Designing an antibody Fv against a GntR family regulator

The target is a GntR family transcriptional regulator from Streptomycetaceae.

Target sequence: MDIDRAEPHWPQVAAEIRRRIGSGTYRAGERLPGTVALAAEFDVSQSTASRALASLRPEGLVYVVSGRGYFVSEAAG

Starting Fv, numbered sequentially along each chain: VH: QVQLVQSGAEVKKPGSSVKVSCKASGYTFTSYYINWVRQAPGQGLEWIGQIDPEKGETNYNAKFQGRVTITVDKSTTTAYMELSSLRSEDTAVYFCAGIDSRDDLYDPNYWGQGTTVTVSS VL: DIQMTQSPSSLSASVGDRVTITCKASQDIYVFLAWYQQKPGKAPKFLIYYADVLAWGVPDRFSGSGSGTDFTLTISSLQPEDFATYFCQQNDEPPYTFGQGTKLEIK

Predicted starting complex, target first:
Amino acid sequence: MDIDRAEPHWPQVAAEIRRRIGSGTYRAGERLPGTVALAAEFDVSQSTASRALASLRPEGLVYVVSGRGYFVSEAAG
Amino acid sequence: QVQLVQSGAEVKKPGSSVKVSCKASGYTFTSYYINWVRQAPGQGLEWIGQIDPEKGETNYNAKFQGRVTITVDKSTTTAYMELSSLRSEDTAVYFCAGIDSRDDLYDPNYWGQGTTVTVSS
Amino acid sequence: DIQMTQSPSSLSASVGDRVTITCKASQDIYVFLAWYQQKPGKAPKFLIYYADVLAWGVPDRFSGSGSGTDFTLTISSLQPEDFATYFCQQNDEPPYTFGQGTKLEIK
């Protein structure tokens, strides 16, 4: 939950979201918290939260629906 | 509707300064970093710098460090870019842009219409 | 500074063609790459962000791909309104540099 302020922030946020997907805290097809909510939770900028979410797309873990936000990929299970 | 409306064209002499304004409307002004980008005639795009309108923090391309000042006025939701010690190679169209969206439901990237600055002797 | 190199500098194509434009970064920029379309006398128009996410209202004939250093913009079936200059921009580290542009002309 707490991030190391001496290290880059967005990779740590991405790692925690990845862990939550793998543990089942976020389930396949579920809408993820938005950048505002994630920024507040991790005490990071909205840009940092947005970058963290975007970085998970090449991994196949999440997808974006324009106007709706980020979702856990159906294949992430 | 988001709009970025820039001030009018300028003709300047070498050694002078120019200050371009960028009036934002249709969104919460502090939601986007305001960026300045220029384009010389027939050339590509060049990033000049940016400002966080909430905190007033700036970041400049080193090429312009010492000649550029980017500011905001929250009360009028207007950003400004001032470029000093003008040279003929500063002749370009100058754009302001709201880049780096914070809203993951939408990713709006809005550009002003551009301001032509001509520097001639 | 991160250098962005686009290929080709220009190309000629016909309506209906599949067009591919590439952009290479001098270092890893992960997915922090945007694509823009610019027509003469106009401001750039945002097409794609985070390498492969279409901006609102952009036709689905446009697509992006890539991560790391190598990125691609594809137009699957070229339309008359697609004749323009295309730019990539890295958004990883300031200065947020642009590629030199690719001019797409009608054949």

Every structure and outcome here is a computer prediction, with nothing measured in a lab.

Trial 1. What does heavy-chain P108R, in CDR-H3, do to the starting design? Result: Predicted binding is stronger, and the variant becomes the incumbent, the design to build on. Neither proline nor arginine holds a contact with the target, but the pose shifts: heavy-chain Asp104 gains a hydrogen bond to target Thr35, and light-chain Ser67 settles against target Pro58. The benefit is probably indirect, perhaps through a change in loop shape.

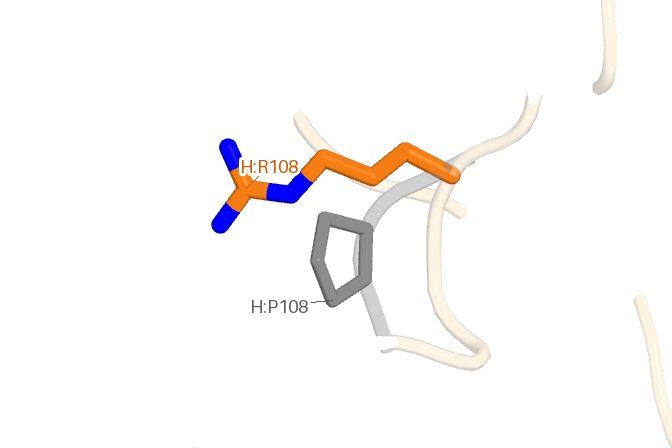
Heavy-chain P108R, with the old side chain gray and the new one orange; target residues, blue in the close-ups, are too distant to appear here. The close-ups each come from a single predicted structure, whose polar contacts are dashed; the discussion ignores those that don't recur across predictions.

Trial 2. How does light-chain V31E, in CDR-L1, fare? Result: It greatly underperforms the incumbent in silico and is dropped. Valine rests against target Ala54 and Pro58, whereas the glutamate variant cannot be placed reliably on the target. That nonpolar patch likely offers a charged group little in exchange for its lost water.

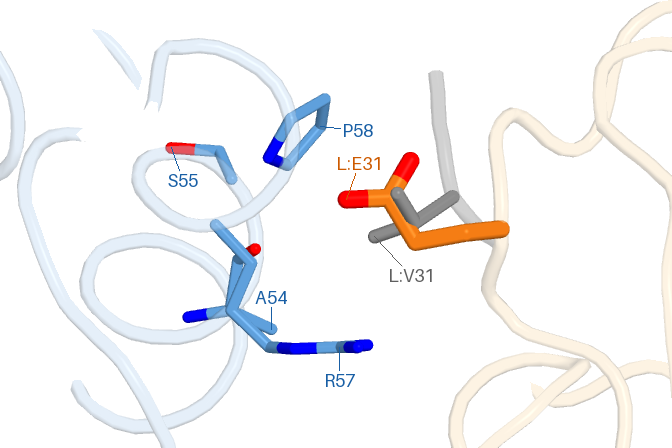
Light-chain V31E beside target Ala54, Ser55, Arg57 and Pro58.

Trial 3. What about light-chain V53L, in CDR-L2? Result: The replacement is predicted to improve binding and is kept. Valine only grazes target Arg57 and Val64, while leucine sits snugly against both. Its extra carbon seems to supply the missing reach.

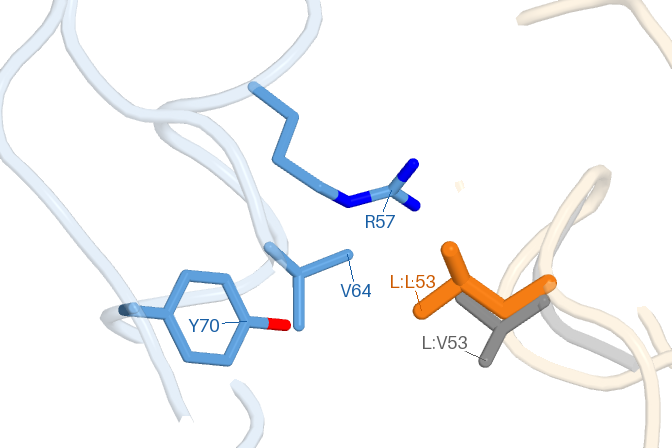
Light-chain V53L with target Arg57, Val64 and Tyr70.

Trial 4. What happens when heavy-chain D103V removes a charge from CDR-H3? Result: Predicted binding is essentially unchanged, so the incumbent stays. Either side chain merely brushes target Gln46, which suggests that the charge matters little. Neighboring heavy-chain Asp104 loses its packing against target Thr35 at no evident cost.

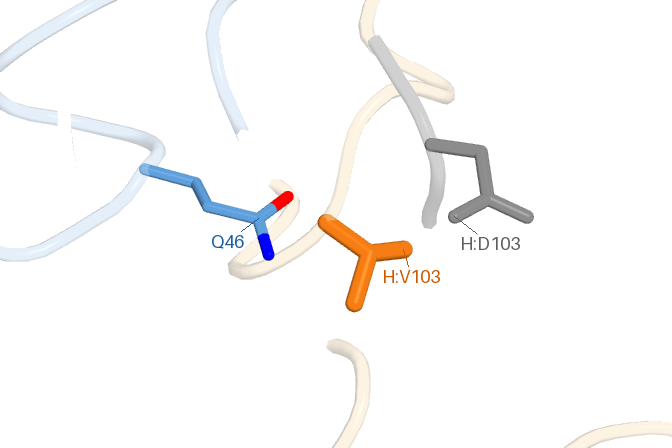
Heavy-chain D103V near target Gln46, with the old binder overlaid on the new pose.

Trial 5. How do light-chain Y30L, in CDR-L1, and L53W, in CDR-L2, do together? Result: By the model, this variant is far less likely to bind, and neither replacement is kept. In the incumbent, Tyr30 lies against target Trp10, and Leu53 against target Arg57 and Val64. The variant has no dependable pose. Tryptophan may be too bulky where leucine fits, but its effect cannot be separated from the loss of the tyrosine ring.

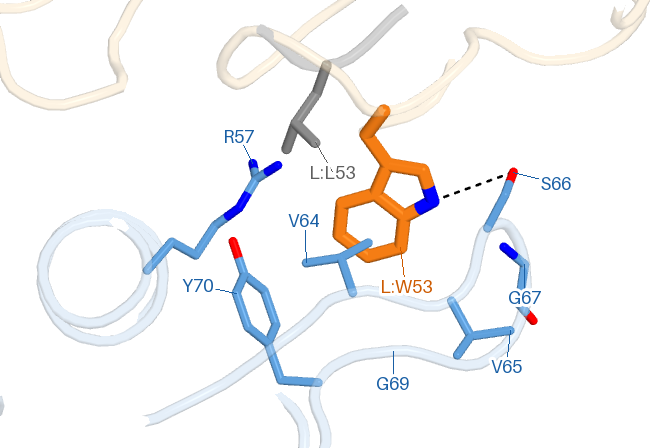
Light-chain L53W among target residues including Arg57, Val64 and Tyr70.

Trial 6. What follows from light-chain F32S, in CDR-L1? Result: Predicted binding is much weaker, and phenylalanine stays. Its ring nestles against target Trp10 and Arg51; with serine, no convincing complex emerges. A small polar side chain presumably cannot match the broad surface that a ring offers to tryptophan and arginine.

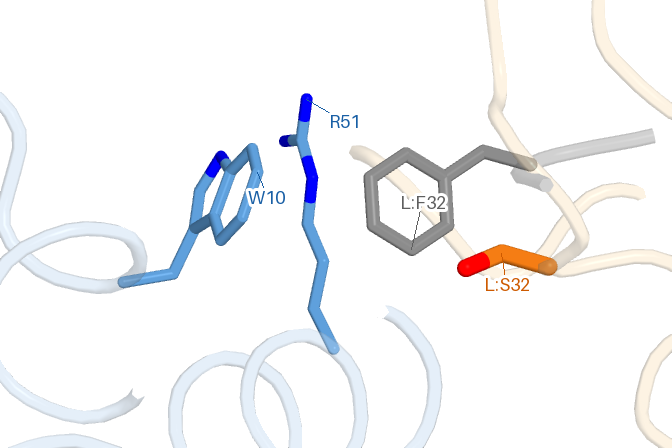
Light-chain F32S with target Trp10 and Arg51.

Trial 7. What comes of pairing heavy-chain Y33Q, in CDR-H1, with E54Y, in CDR-H2? Result: The pair outperforms the incumbent in silico, and both replacements carry forward. Neither position makes a lasting target contact before or after, so the contacts do not explain the gain, and neither replacement can be credited alone.

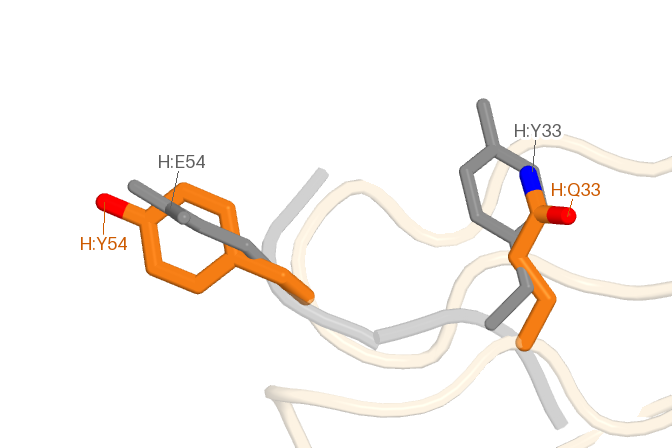
Heavy-chain Y33Q and E54Y, with no target residue near enough to draw.

Trial 8. What is the effect of lengthening an acidic CDR-H3 side chain with heavy-chain D104E? Result: The variant roughly ties in silico and is set aside. Aspartate touches target Thr35 and hydrogen bonds to its backbone and side chain, while glutamate leans on target Gly34 instead. Those hydrogen bonds therefore appear dispensable.

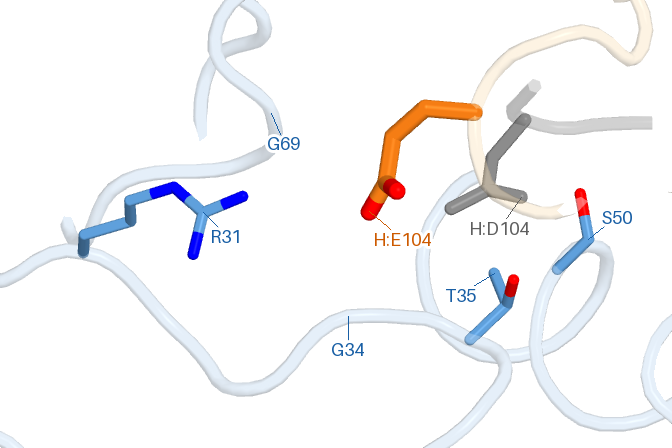
Heavy-chain D104E with target residues including Arg31, Gly34 and Thr35.

Trial 9. How does light-chain V31E behave alongside N91D, in CDR-L3? Result: The combination is predicted to impair binding severely and is discarded. In the incumbent, Val31 meets target Ala54 and Pro58, and the Asn91 backbone hydrogen bonds to target Arg51. The variant's placement is too uncertain to read contacts from. V31E did similar damage alone in trial 2, making it the likelier cause.

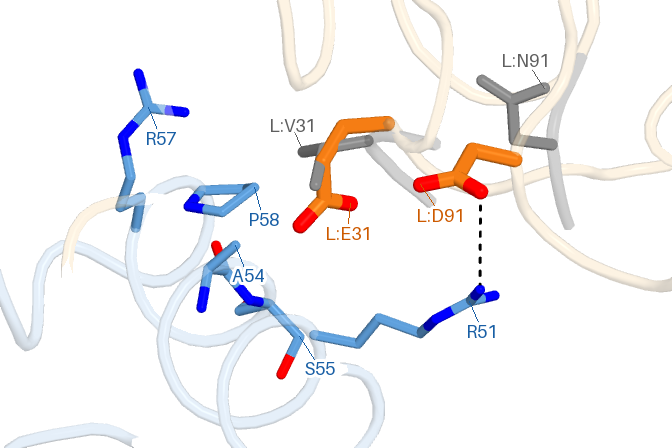
Light-chain V31E and N91D with target residues including Arg51, Ala54 and Pro58.

Trial 10. Where does heavy-chain D103T, in CDR-H3, leave the design? Result: It is about as likely to bind, by the model, and aspartate is retained. Neither residue engages the target consistently, which fits the tolerance for valine in trial 4. Heavy-chain Leu105 picks up contacts with target Val64 and Tyr70, without a clear benefit.

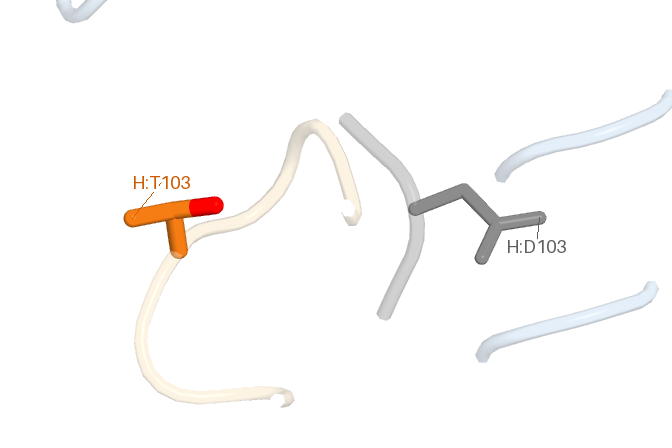
Heavy-chain D103T, with the old binder overlaid on the new pose and no target residue in range.

Trial 11. What happens with heavy-chain E57K in CDR-H2, S101Y and L105A in CDR-H3, and light-chain Y30K in CDR-L1? Result: Predicted binding is stronger, and all four join the incumbent. Where Ser101 only skims target Gln46, Tyr101 lies across Gln46, Ser47 and Ser50. Ala105 lightly touches target Val64, Ser66, Gly67 and Gly69, where leucine has no stable contact, and heavy-chain position 57 stays out of the interface. The pose shifts, and heavy-chain Tyr54 now presses against target Asp43, hydrogen bonding to its backbone and side chain. On the light chain, Lys30 gives up the tyrosine's contact with target Trp10, and Ser67 leaves target Pro58. The new heavy-chain tyrosine contacts plausibly outweigh these losses, though this trial isolates no single replacement.

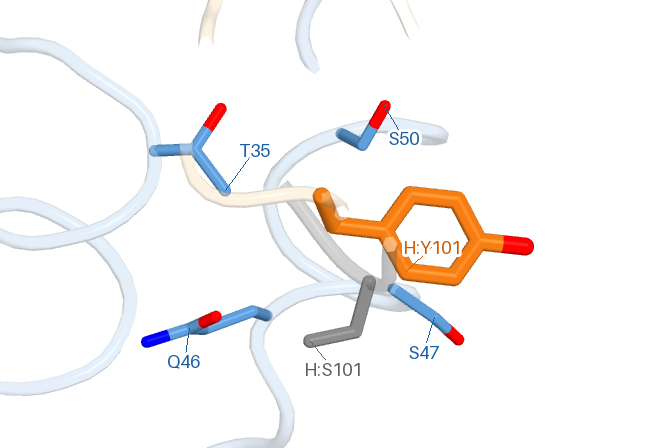
Heavy-chain S101Y with target Thr35, Gln46, Ser47 and Ser50, the old binder overlaid on the new pose.

Trial 12. What about heavy-chain A105V together with light-chain V31Q, F32Q and Y50T? Result: The set underperforms by a wide margin in silico, and the incumbent stands. Before the change, Ala105 makes only glancing contacts, Val31 touches target Pro58, and Phe32 meets target Trp10 and Arg51. Tyr50, in CDR-L2, rests on target Ser50 and Ala54, hydrogen bonding to that serine and, through its own backbone, to target Arg57. Afterward, the model finds no trustworthy arrangement. Losing both aromatic rings is a plausible cause, but the blame cannot be divided.

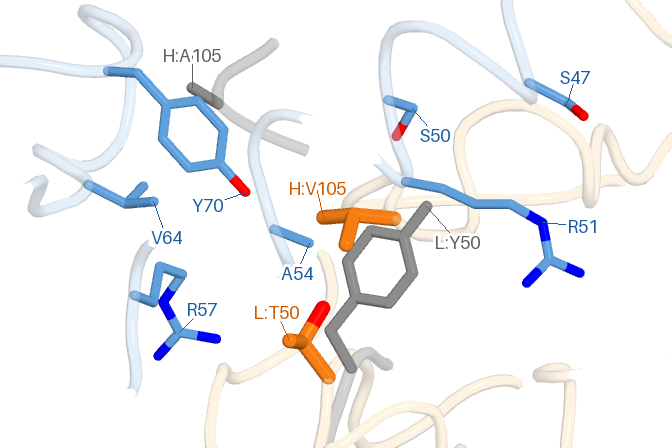
Heavy-chain A105V and light-chain Y50T, overlaid on the earlier pose, with target residues including Ser50, Ala54, Arg57 and Val64.

Trial 13. How do the nonpolar replacements light-chain V31A and F32M fare in CDR-L1? Result: Predicted binding is far weaker, and both are dropped. The incumbent's contacts with target Pro58, Trp10 and Arg51 give way to an unresolved pose. Nonpolar character alone seems insufficient: alanine is shorter than valine, and methionine lacks a flat ring. Either or both could be responsible.

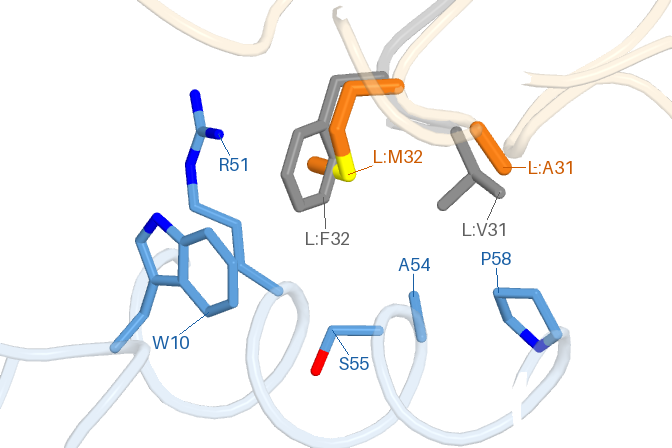
Light-chain V31A and F32M, overlaid on the earlier pose, with target residues including Trp10, Arg51 and Pro58.

Trial 14. What does heavy-chain Y101R do in CDR-H3? Result: It is predicted to impair binding sharply, so tyrosine remains. The ring covers target Gln46, Ser47 and Ser50, whereas arginine scarcely reaches Gln46 and Ser50. Heavy-chain Tyr54 also loses its packing against target Asp43 and Val44 and its hydrogen bond to the Asp43 backbone. Since serine and arginine both make only faint contact here, the ring may help seat this side of the interface.

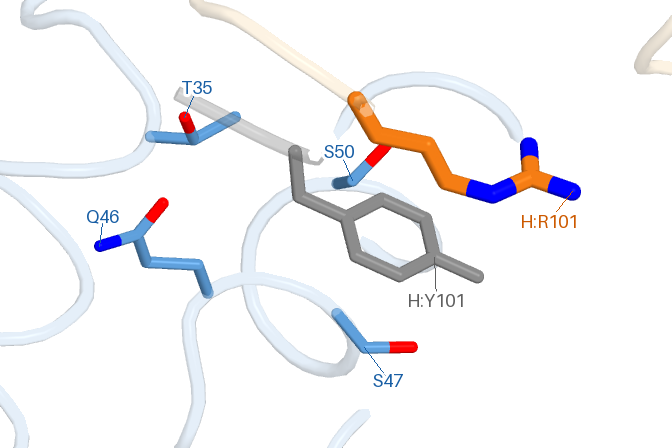
Heavy-chain Y101R with target Thr35, Gln46, Ser47 and Ser50.

Trial 15. How does light-chain N91D, in CDR-L3, do on its own? Result: Predicted binding holds about level, and the incumbent keeps asparagine. Both residues hydrogen bond to target Arg51 through their backbone, which probably explains why the side-chain swap matters little. This further implicates V31E in trial 9.

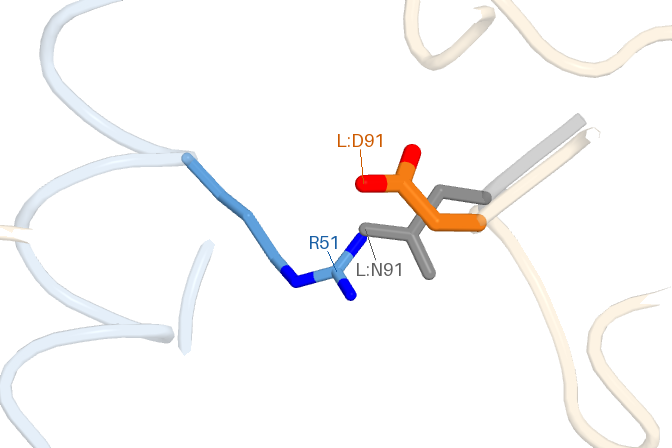
Light-chain N91D beside target Arg51.

The best design is the incumbent from trial 11, which far outperforms the start in silico and has a confidently predicted interface. It carries heavy-chain Y33Q, E54Y, E57K, S101Y, L105A and P108R, plus light-chain Y30K and V53L.

Final Fv: VH: QVQLVQSGAEVKKPGSSVKVSCKASGYTFTSYQINWVRQAPGQGLEWIGQIDPYKGKTNYNAKFQGRVTITVDKSTTTAYMELSSLRSEDTAVYFCAGIDYRDDAYDRNYWGQGTTVTVSS VL: DIQMTQSPSSLSASVGDRVTITCKASQDIKVFLAWYQQKPGKAPKFLIYYADLLAWGVPDRFSGSGSGTDFTLTISSLQPEDFATYFCQQNDEPPYTFGQGTKLEIK

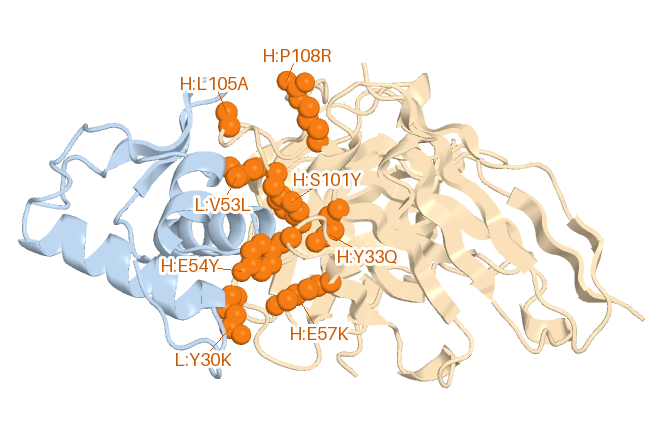
The final complex, with the target pale blue, the binder pale orange and side chains that differ from the start as orange spheres.

What does this target want from a binder? On the light chain, the predictions favor closely fitting aromatic and nonpolar side chains: Phe32 against target Trp10 and Arg51, Val31 against target Pro58, and Leu53 against target Arg57 and Val64. Light-chain Tyr50 hydrogen bonds to target Ser50, and light-chain Asp52 forms a salt bridge with target Arg57, though neither is tested alone.

On the heavy chain, they favor tyrosine at 101, across target Gln46, Ser47 and Ser50, and probably at 54, along target Asp43, Val44 and Ser45. In the final model, heavy-chain Arg102 and Tyr106 also touch target Val36 and Gly67 respectively, and heavy-chain Asp104 forms a salt bridge with target Arg31.

Heavy-chain positions 103 and 104 and light-chain 91 tolerate the replacements tried singly, without gain. The predictions argue against glutamate at light-chain 31, removing the ring at light-chain 32, arginine at heavy-chain 101 and, less certainly, tryptophan at light-chain 53.